The site on this ABM domain-containing protein from Sistotremastrum poses a mixed chemical problem. Its helices and loops set leucine, phenylalanine and proline among lysines and serines, so a binder must cover nonpolar surface without stranding polar groups. The binder here is a 118-residue nanobody that engages mainly through CDR3. All structures and binding outcomes below come from prediction, with nothing measured.

Target: MSASPKKIGGRFTLVAKIIAKAGKEQDVAKYLNAVRLSAISDKEPNCYTYRVNQFQNTFVIFEEYENPEALKFHSQQPDFQAWSKQIPNLVEGTPEVHFFKEQTSKL

Starting nanobody: QVQLVESGGGLVQAGGSLRLSCAASGSTFSDYHMGWYRQAPGKQRDFLAVIETDGSTAYADSVKGRFTISRDNAKNTAYLQMNSLKVEDTAVYYCAAAEYTPYAPAYWGQGTQVTVSS

Backbone model:
């Protein structure tokens, strides 16, 4: 697993896993939905995928970016900043984040 | 890619003070948000403080007013000044580094034990 998209170079995917604190699941869902709506908008042209998945208090986010600069830009957006500031209040431990190169070859 | 080593832990009486240090190597320190977390036995790792790349800081309510995070980019070091220590502050203290969001660290130190006795 990679801790940085810079080792991949170019387009990459990201999987984030978040465990909401008990009773905070709806708050996490609300913040992540705002982040998702910003990410899929014209404001972030180099974010190609942002899908939020939930089971009980577990959230898994699948993301795709053109390059590490696109992820940096994503992290600077107002809705992301608002979510980020709530992480210590809403999330057990810290988010788990992993970076990948998508397999896309024709065999 | 980034290595973090904590120091300054130890045994202290309640009401006392300790200063923790976190030495970073292997990458550009000034690009990282630096944080301190702690973990008591049988508990989850808890957020304590963060200092962002621009120097802005945030604290968990449980330590606000008692703990101060700082950084020295020239020395590649982050600090946690802990005052008015309580028995409840007993834990392993971890330094953490994050690139994109201050609250999702990618790199962790091995931890330093802080024990507060009554």

Numbering is sequential along each chain and follows no antibody scheme. Each mutant is compared with the parent sequence, the best design up to that point.

## Mutant 1

Y100K replaces a ring lying against target Pro5, Leu71 and Lys72, and P105I a proline on target Thr94. Following these substitutions, the nanobody is predicted to bind far more weakly. No reliable pose emerges. A cation beside target lysines and a less rigid loop could both contribute.

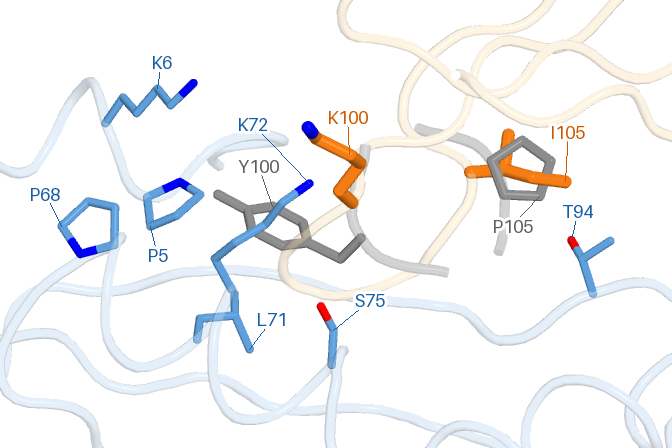
Y100K and P105I overlaid on the parent's pose near target Leu71, Lys72 and Thr94, with old side chains gray, new ones orange and target residues blue. Here and below, any dashes link polar atoms that lie close in one sampled model; the description keeps to bonds found in a majority of the models.

## Mutant 2

Y103N shortens the residue covering target Ser84, Lys85, Ile87 and Pro88, while A104K lengthens one touching target Pro95. The pair appears to impair predicted binding severely. The complex cannot be placed with confidence, perhaps because both new groups suit nonpolar neighbours poorly.

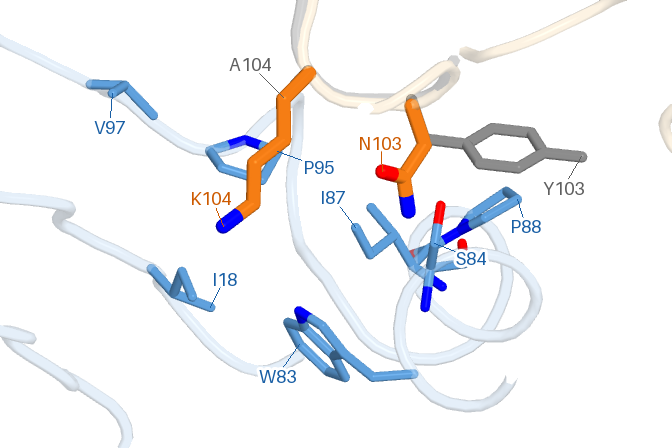
Y103N and A104K overlaid on the parent's pose near target Ile87, Pro88 and Pro95.

## Mutant 3

Y100Q and P105R revisit the contacts with target Pro5, Leu71, Lys72 and Thr94. The computed effect on binding is strongly negative, again without a dependable pose. Glutamine is neutral, so charge at 100 cannot explain both results; losing the ring or the proline could.

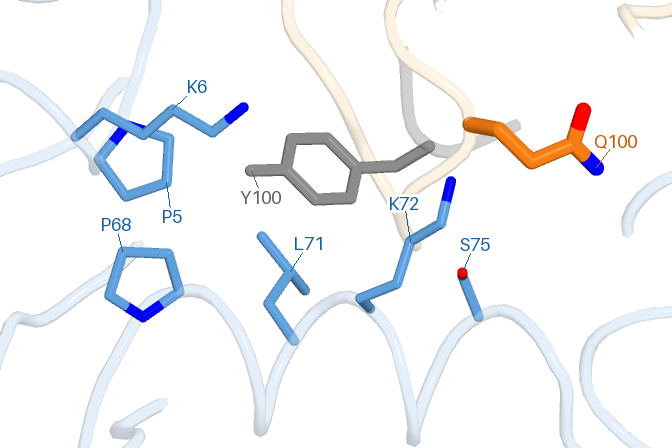
Y100Q overlaid on the parent's pose near target Pro5, Leu71 and Lys72.

## Mutant 4

Y103Q removes the ring over target Ser84, Lys85, Ile87 and Pro88, and A106Y enlarges a residue grazing target Ala3. This mutant is predicted to bind much more weakly. Gln103 keeps Ile87 and Pro88 and hydrogen-bonds to Ser84, while Tyr106 bonds to the target's Ser2 backbone. These gains apparently cannot offset binder Thr101 losing its Ser84 bond and binder Pro105 and Trp108 leaving Thr94.

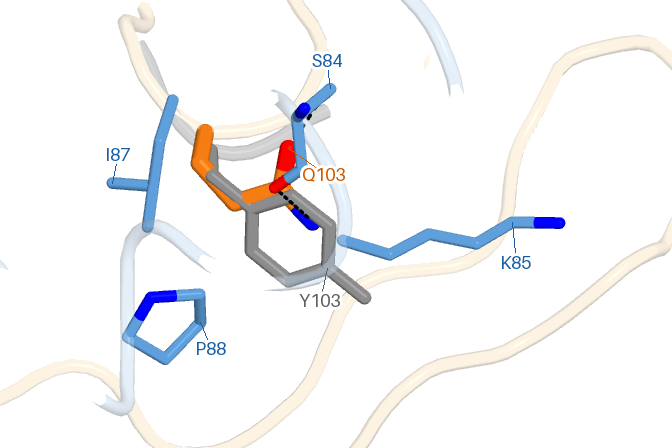
Y103Q near target Ser84, Ile87 and Pro88.

## Mutant 5

Y100F removes the hydroxyl from the ring on target Pro5, Leu71 and Lys72. T101F replaces a threonine that touches target Phe80 and hydrogen-bonds to Ser84. Together they appear to improve modelled binding, and the mutant becomes the parent sequence. Phe100 keeps the same partners, and Phe101 reaches target Leu71, Phe80 and Val97. The extra nonpolar burial probably outweighs the lost hydrogen bond and binder Pro105's departure from Thr94.

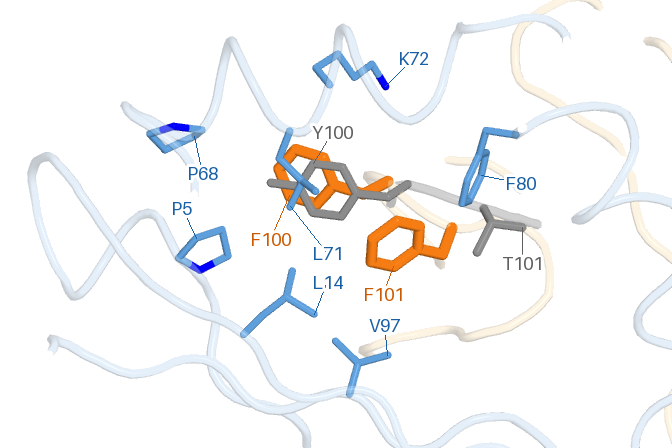
Y100F and T101F near target Leu71, Phe80 and Val97.

## Mutant 6

A98L alters a residue with no persistent target contact, and A104M one resting on target Pro95. The predicted effect on binding is sharply negative. Leu98 still finds no partner, Met104 moves to target Val97 and Phe99, and binder Glu99 loses a backbone hydrogen bond to Lys72. Added bulk may distort the loop.

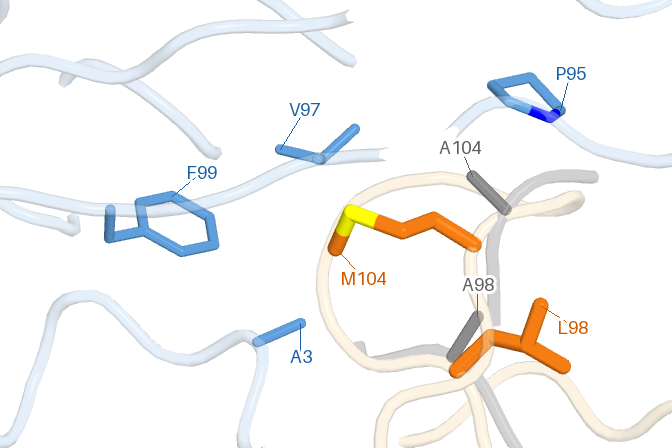
A98L and A104M near target Pro95, Val97 and Phe99.

## Mutant 7

E99V replaces the glutamate that forms a salt bridge with target Lys6 and a backbone bond with Lys72. F101Y adds a hydroxyl to the ring on target Leu71, Phe80 and Val97. Following both, binding is expected to be far weaker. The pose moves: Val99 only brushes the target, and Tyr101 trades Leu71 for Ile87 and Pro95. The lost charge pair or a poorly accommodated hydroxyl could be responsible.

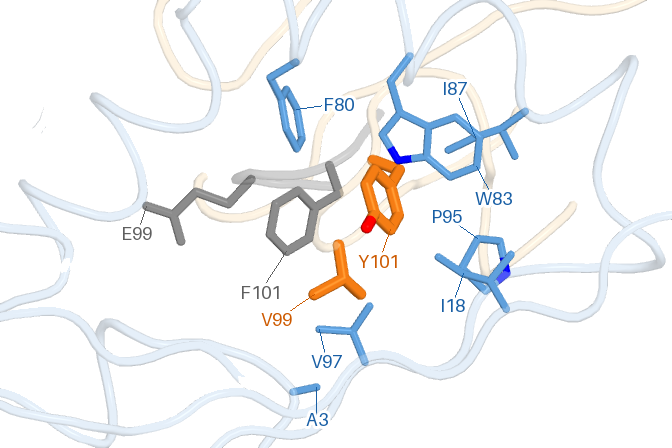
E99V and F101Y near target Phe80, Ile87 and Val97.

## Mutant 8

F101M replaces the ring on target Leu71, Phe80 and Val97, and Y103Q the ring on Ser84, Ile87 and Pro88. The pair appears to impair computed binding. Met101 exchanges Val97 for target Leu14, and Gln103 exchanges Ser84 for Pro95. Contacts mostly rearrange, though flexible chains may pack less snugly than rings.

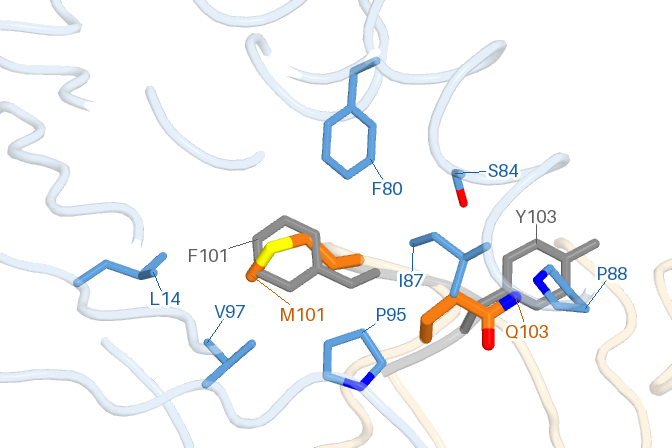
F101M and Y103Q near target Leu14, Phe80 and Pro88.

## Mutant 9

F100Y restores the hydroxyl by target Pro5, Leu71 and Lys72, while F101G deletes the side chain on Leu71, Phe80 and Val97. The modelled effect on binding is negative. Tyr100 adds target Pro68, but Gly101 merely skims Ser75 and Phe80, probably leaving that surface underfilled.

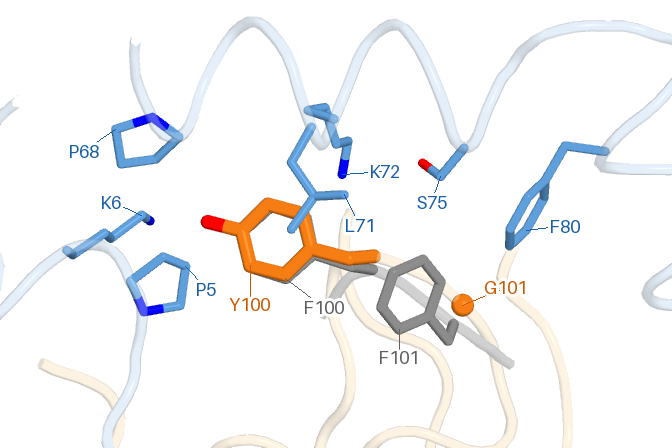
F100Y and F101G near target Pro68, Leu71 and Phe80.

## Mutant 10

F100Y, at the contact with target Pro5, Leu71 and Lys72, is now paired with A106Q, where alanine has no lasting partner. This binder is predicted to bind more strongly and becomes the parent sequence. Tyr100 holds the same neighbours, Gln106 lightly touches target Ser2 through Pro5, and binder Tyr37 and Phe47 lose their target contacts. These changes do not clearly explain the gain.

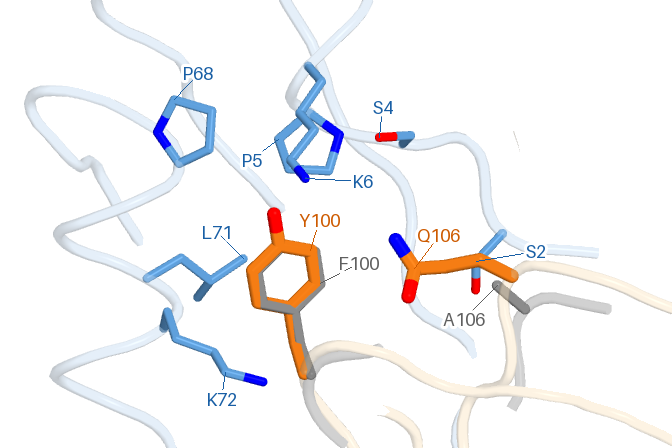
F100Y and A106Q near target Ser2, Pro5 and Lys72.

## Mutant 11

Y103M replaces a ring now on target Ile87, Pro88 and Pro95, and A104R an alanine now on target Val97. The substitutions appear to impair predicted binding. Met103 gives up Pro95, while Arg104 touches Pro95 and Val97 and hydrogen-bonds to the Val97 backbone. That bond may not repay removing a ring and bringing charge onto nonpolar surface.

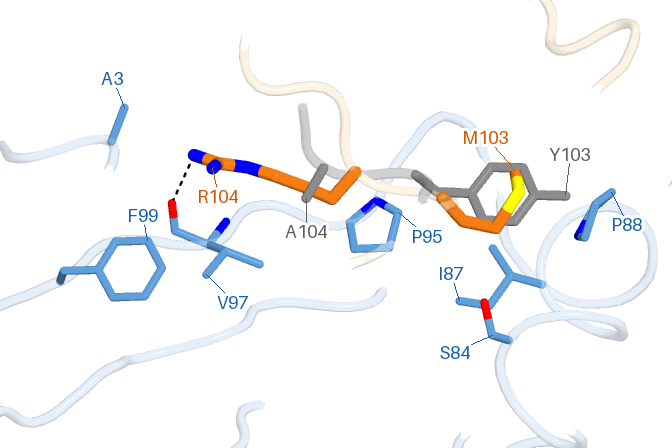
Y103M and A104R near target Pro88, Pro95 and Val97.

## Mutant 12

D31Y changes a CDR1 residue with a backbone hydrogen bond to target Lys72. F101N replaces the ring on target Leu14, Leu71, Phe80 and Val97. The computed effect on binding is positive, and this is the new parent sequence.

The nanobody repositions. Tyr31 has no stable contact, while Asn101 touches Phe80 and hydrogen-bonds to Ser84, as threonine once did. In the framework, Tyr37 regains target Thr94 and Gln44 engages target Glu92 and Gly93, although binder Glu52 loses a salt bridge to Lys85. The gain may come from the new pose, and neither substitution can be credited alone.

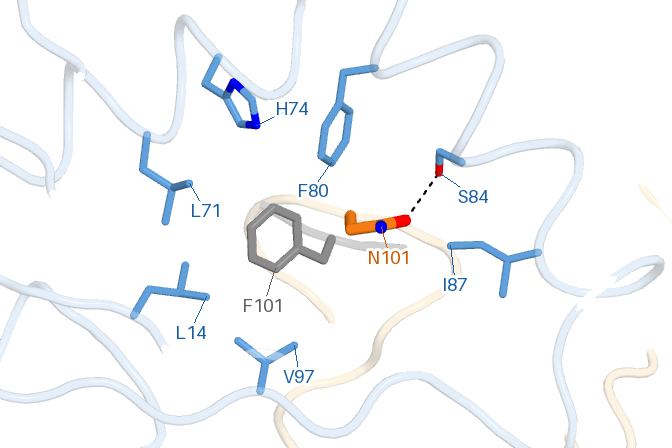
F101N near target Leu71, Phe80 and Ser84.

## Mutant 13

A98L enlarges a residue without a steady partner, and E99D shortens the acid paired with target Lys6. Following these changes, predicted binding is far weaker, with no trustworthy pose. Aspartate may fall short of the lysine, but Leu98, shared with mutant 6, is also suspect.

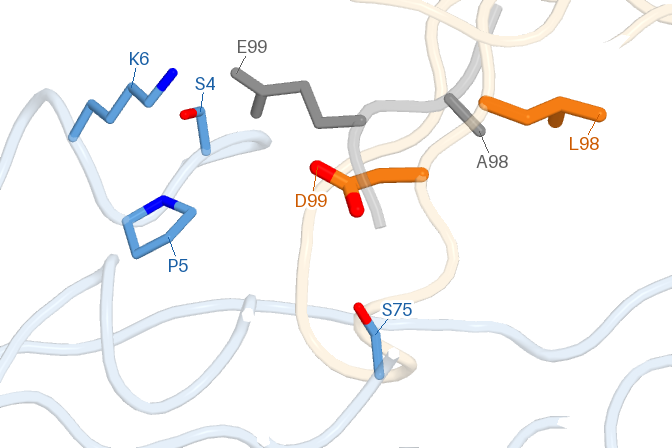
A98L and E99D overlaid on the parent's pose near target Pro5 and Lys6.

## Mutant 14

Y100R replaces the ring on target Pro5, Leu71 and Lys72, and Y103M the ring on Ser84, Lys85, Ile87 and Pro88. They appear to impair modelled binding greatly, leaving the pose unresolved. Met103 allowed a pose in mutant 11, which points tentatively to the cation replacing the ring at 100.

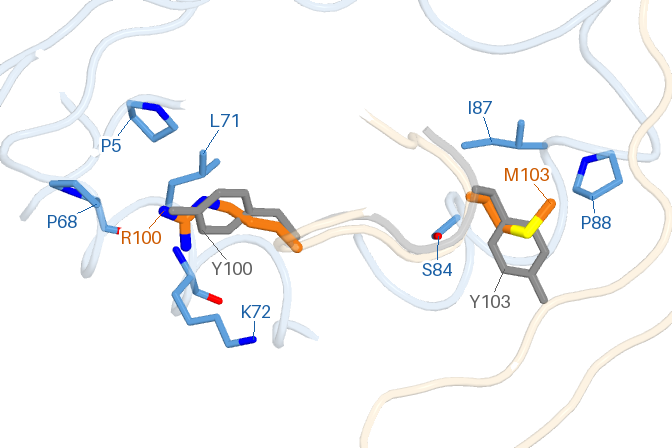
Y100R and Y103M overlaid on the parent's pose near target Leu71, Lys72 and Pro88.

## Mutant 15

Y100Q alters the contact with target Pro5, Leu71 and Lys72, and N101K the one with Phe80 and Ser84. The predicted effect on binding is heavily negative. No convincing complex forms, as with every nonaromatic residue tried at 100, though lysine beside target Phe80 may add its own cost.

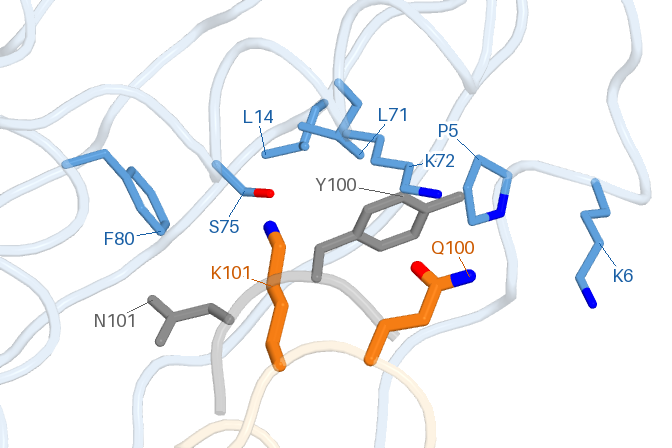
Y100Q and N101K near target Leu71, Lys72 and Phe80.

## Mutant 16

N101T returns threonine to the contact with target Phe80 and Ser84, and P102D replaces a proline grazing Ser84. This mutant is expected to bind much more weakly, and its placement is uncertain. Threonine served in the starting design, so the likelier cause is exchanging a loop-stiffening proline for an acid.

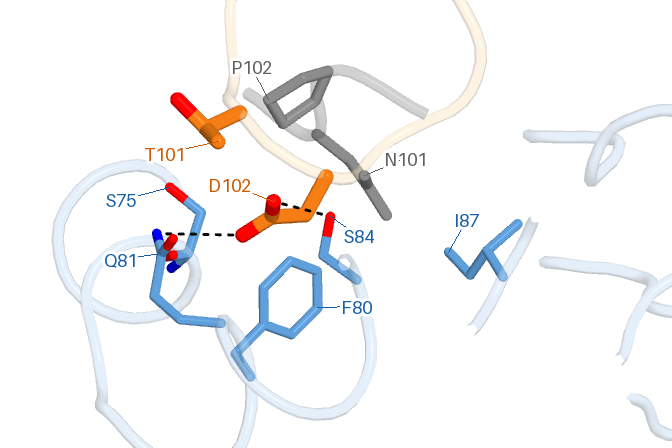
N101T and P102D near target Phe80 and Ser84.

## Mutant 17

P105Y replaces the proline on target Thr94, and Y107N the ring on target Ala3. The pair appears to impair computed binding markedly. Tyr105 hardly reaches Thr94, Asn107 holds nothing consistently, and binder Gln106 loses a hydrogen bond to the Ala3 backbone. This end of CDR3 probably loses both shape and packing.

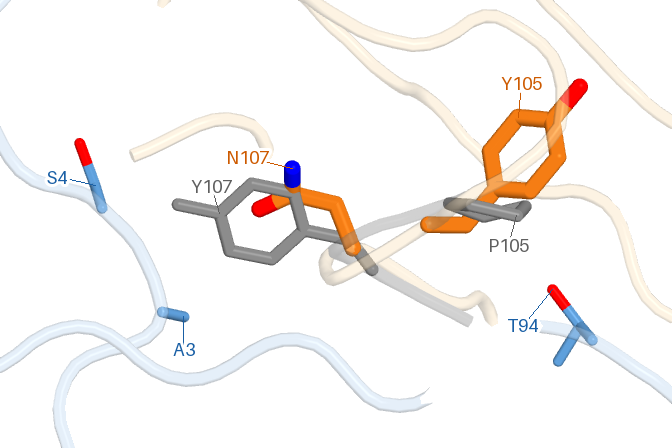
P105Y and Y107N near target Ala3 and Thr94.

## Mutant 18

Y100W enlarges the ring on target Pro5, Leu71 and Lys72, while Y103H shrinks the one on Ser84, Lys85, Ile87 and Pro88. The predicted effect on binding is about neutral, so the parent sequence stays. Trp100 shifts to target Leu14, Leu71, Ser75, Phe80 and Val97, and His103 keeps all but Lys85. Wider burial may balance losing the Lys6 salt bridge and binder Gln44's contacts with Glu92 and Gly93.

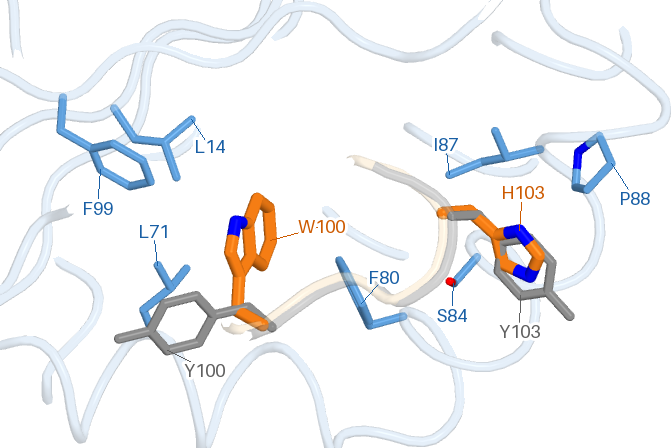
Y100W and Y103H near target Leu71, Phe80 and Pro88.

## What the target wants

The best design is mutant 12, which differs from the start by D31Y, T101N and A106Q. It has a confidently modelled interface and is predicted to bind far better than the starting nanobody.

Final nanobody: QVQLVESGGGLVQAGGSLRLSCAASGSTFSYYHMGWYRQAPGKQRDFLAVIETDGSTAYADSVKGRFTISRDNAKNTAYLQMNSLKVEDTAVYYCAAAEYNPYAPQYWGQGTQVTVSS

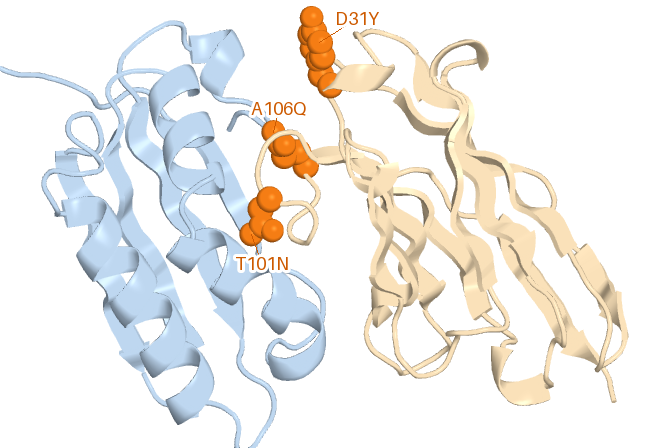
The final complex, with the target pale blue, the binder pale orange and the changed side chains as orange spheres.

Substitutions came in pairs, so single-position preferences are inferences. The predictions favor aromatic rings at binder position 100, against target Leu71 and its neighbours, and at 103, over Ile87 and Pro88. Position 101 accepts either phenylalanine buried against target Phe80 or, in a different pose, a small polar side chain bonded to Ser84.

They also favor keeping binder Glu99 opposite target Lys6, alanine at 98 and 104, and proline at 102 and 105. Binder Gln106 and Tyr107 hold target Ala3, while framework Tyr37, Gln44, Phe47 and Trp108 support the interface from target Pro88 to Thr94.

The changes to avoid are nonaromatic residues at 100 or 103, bulk at 98 or 104, and added positive charge in CDR3. New hydrogen bonds alone are a poor guide, since several mutants gain them and are still predicted to bind more weakly.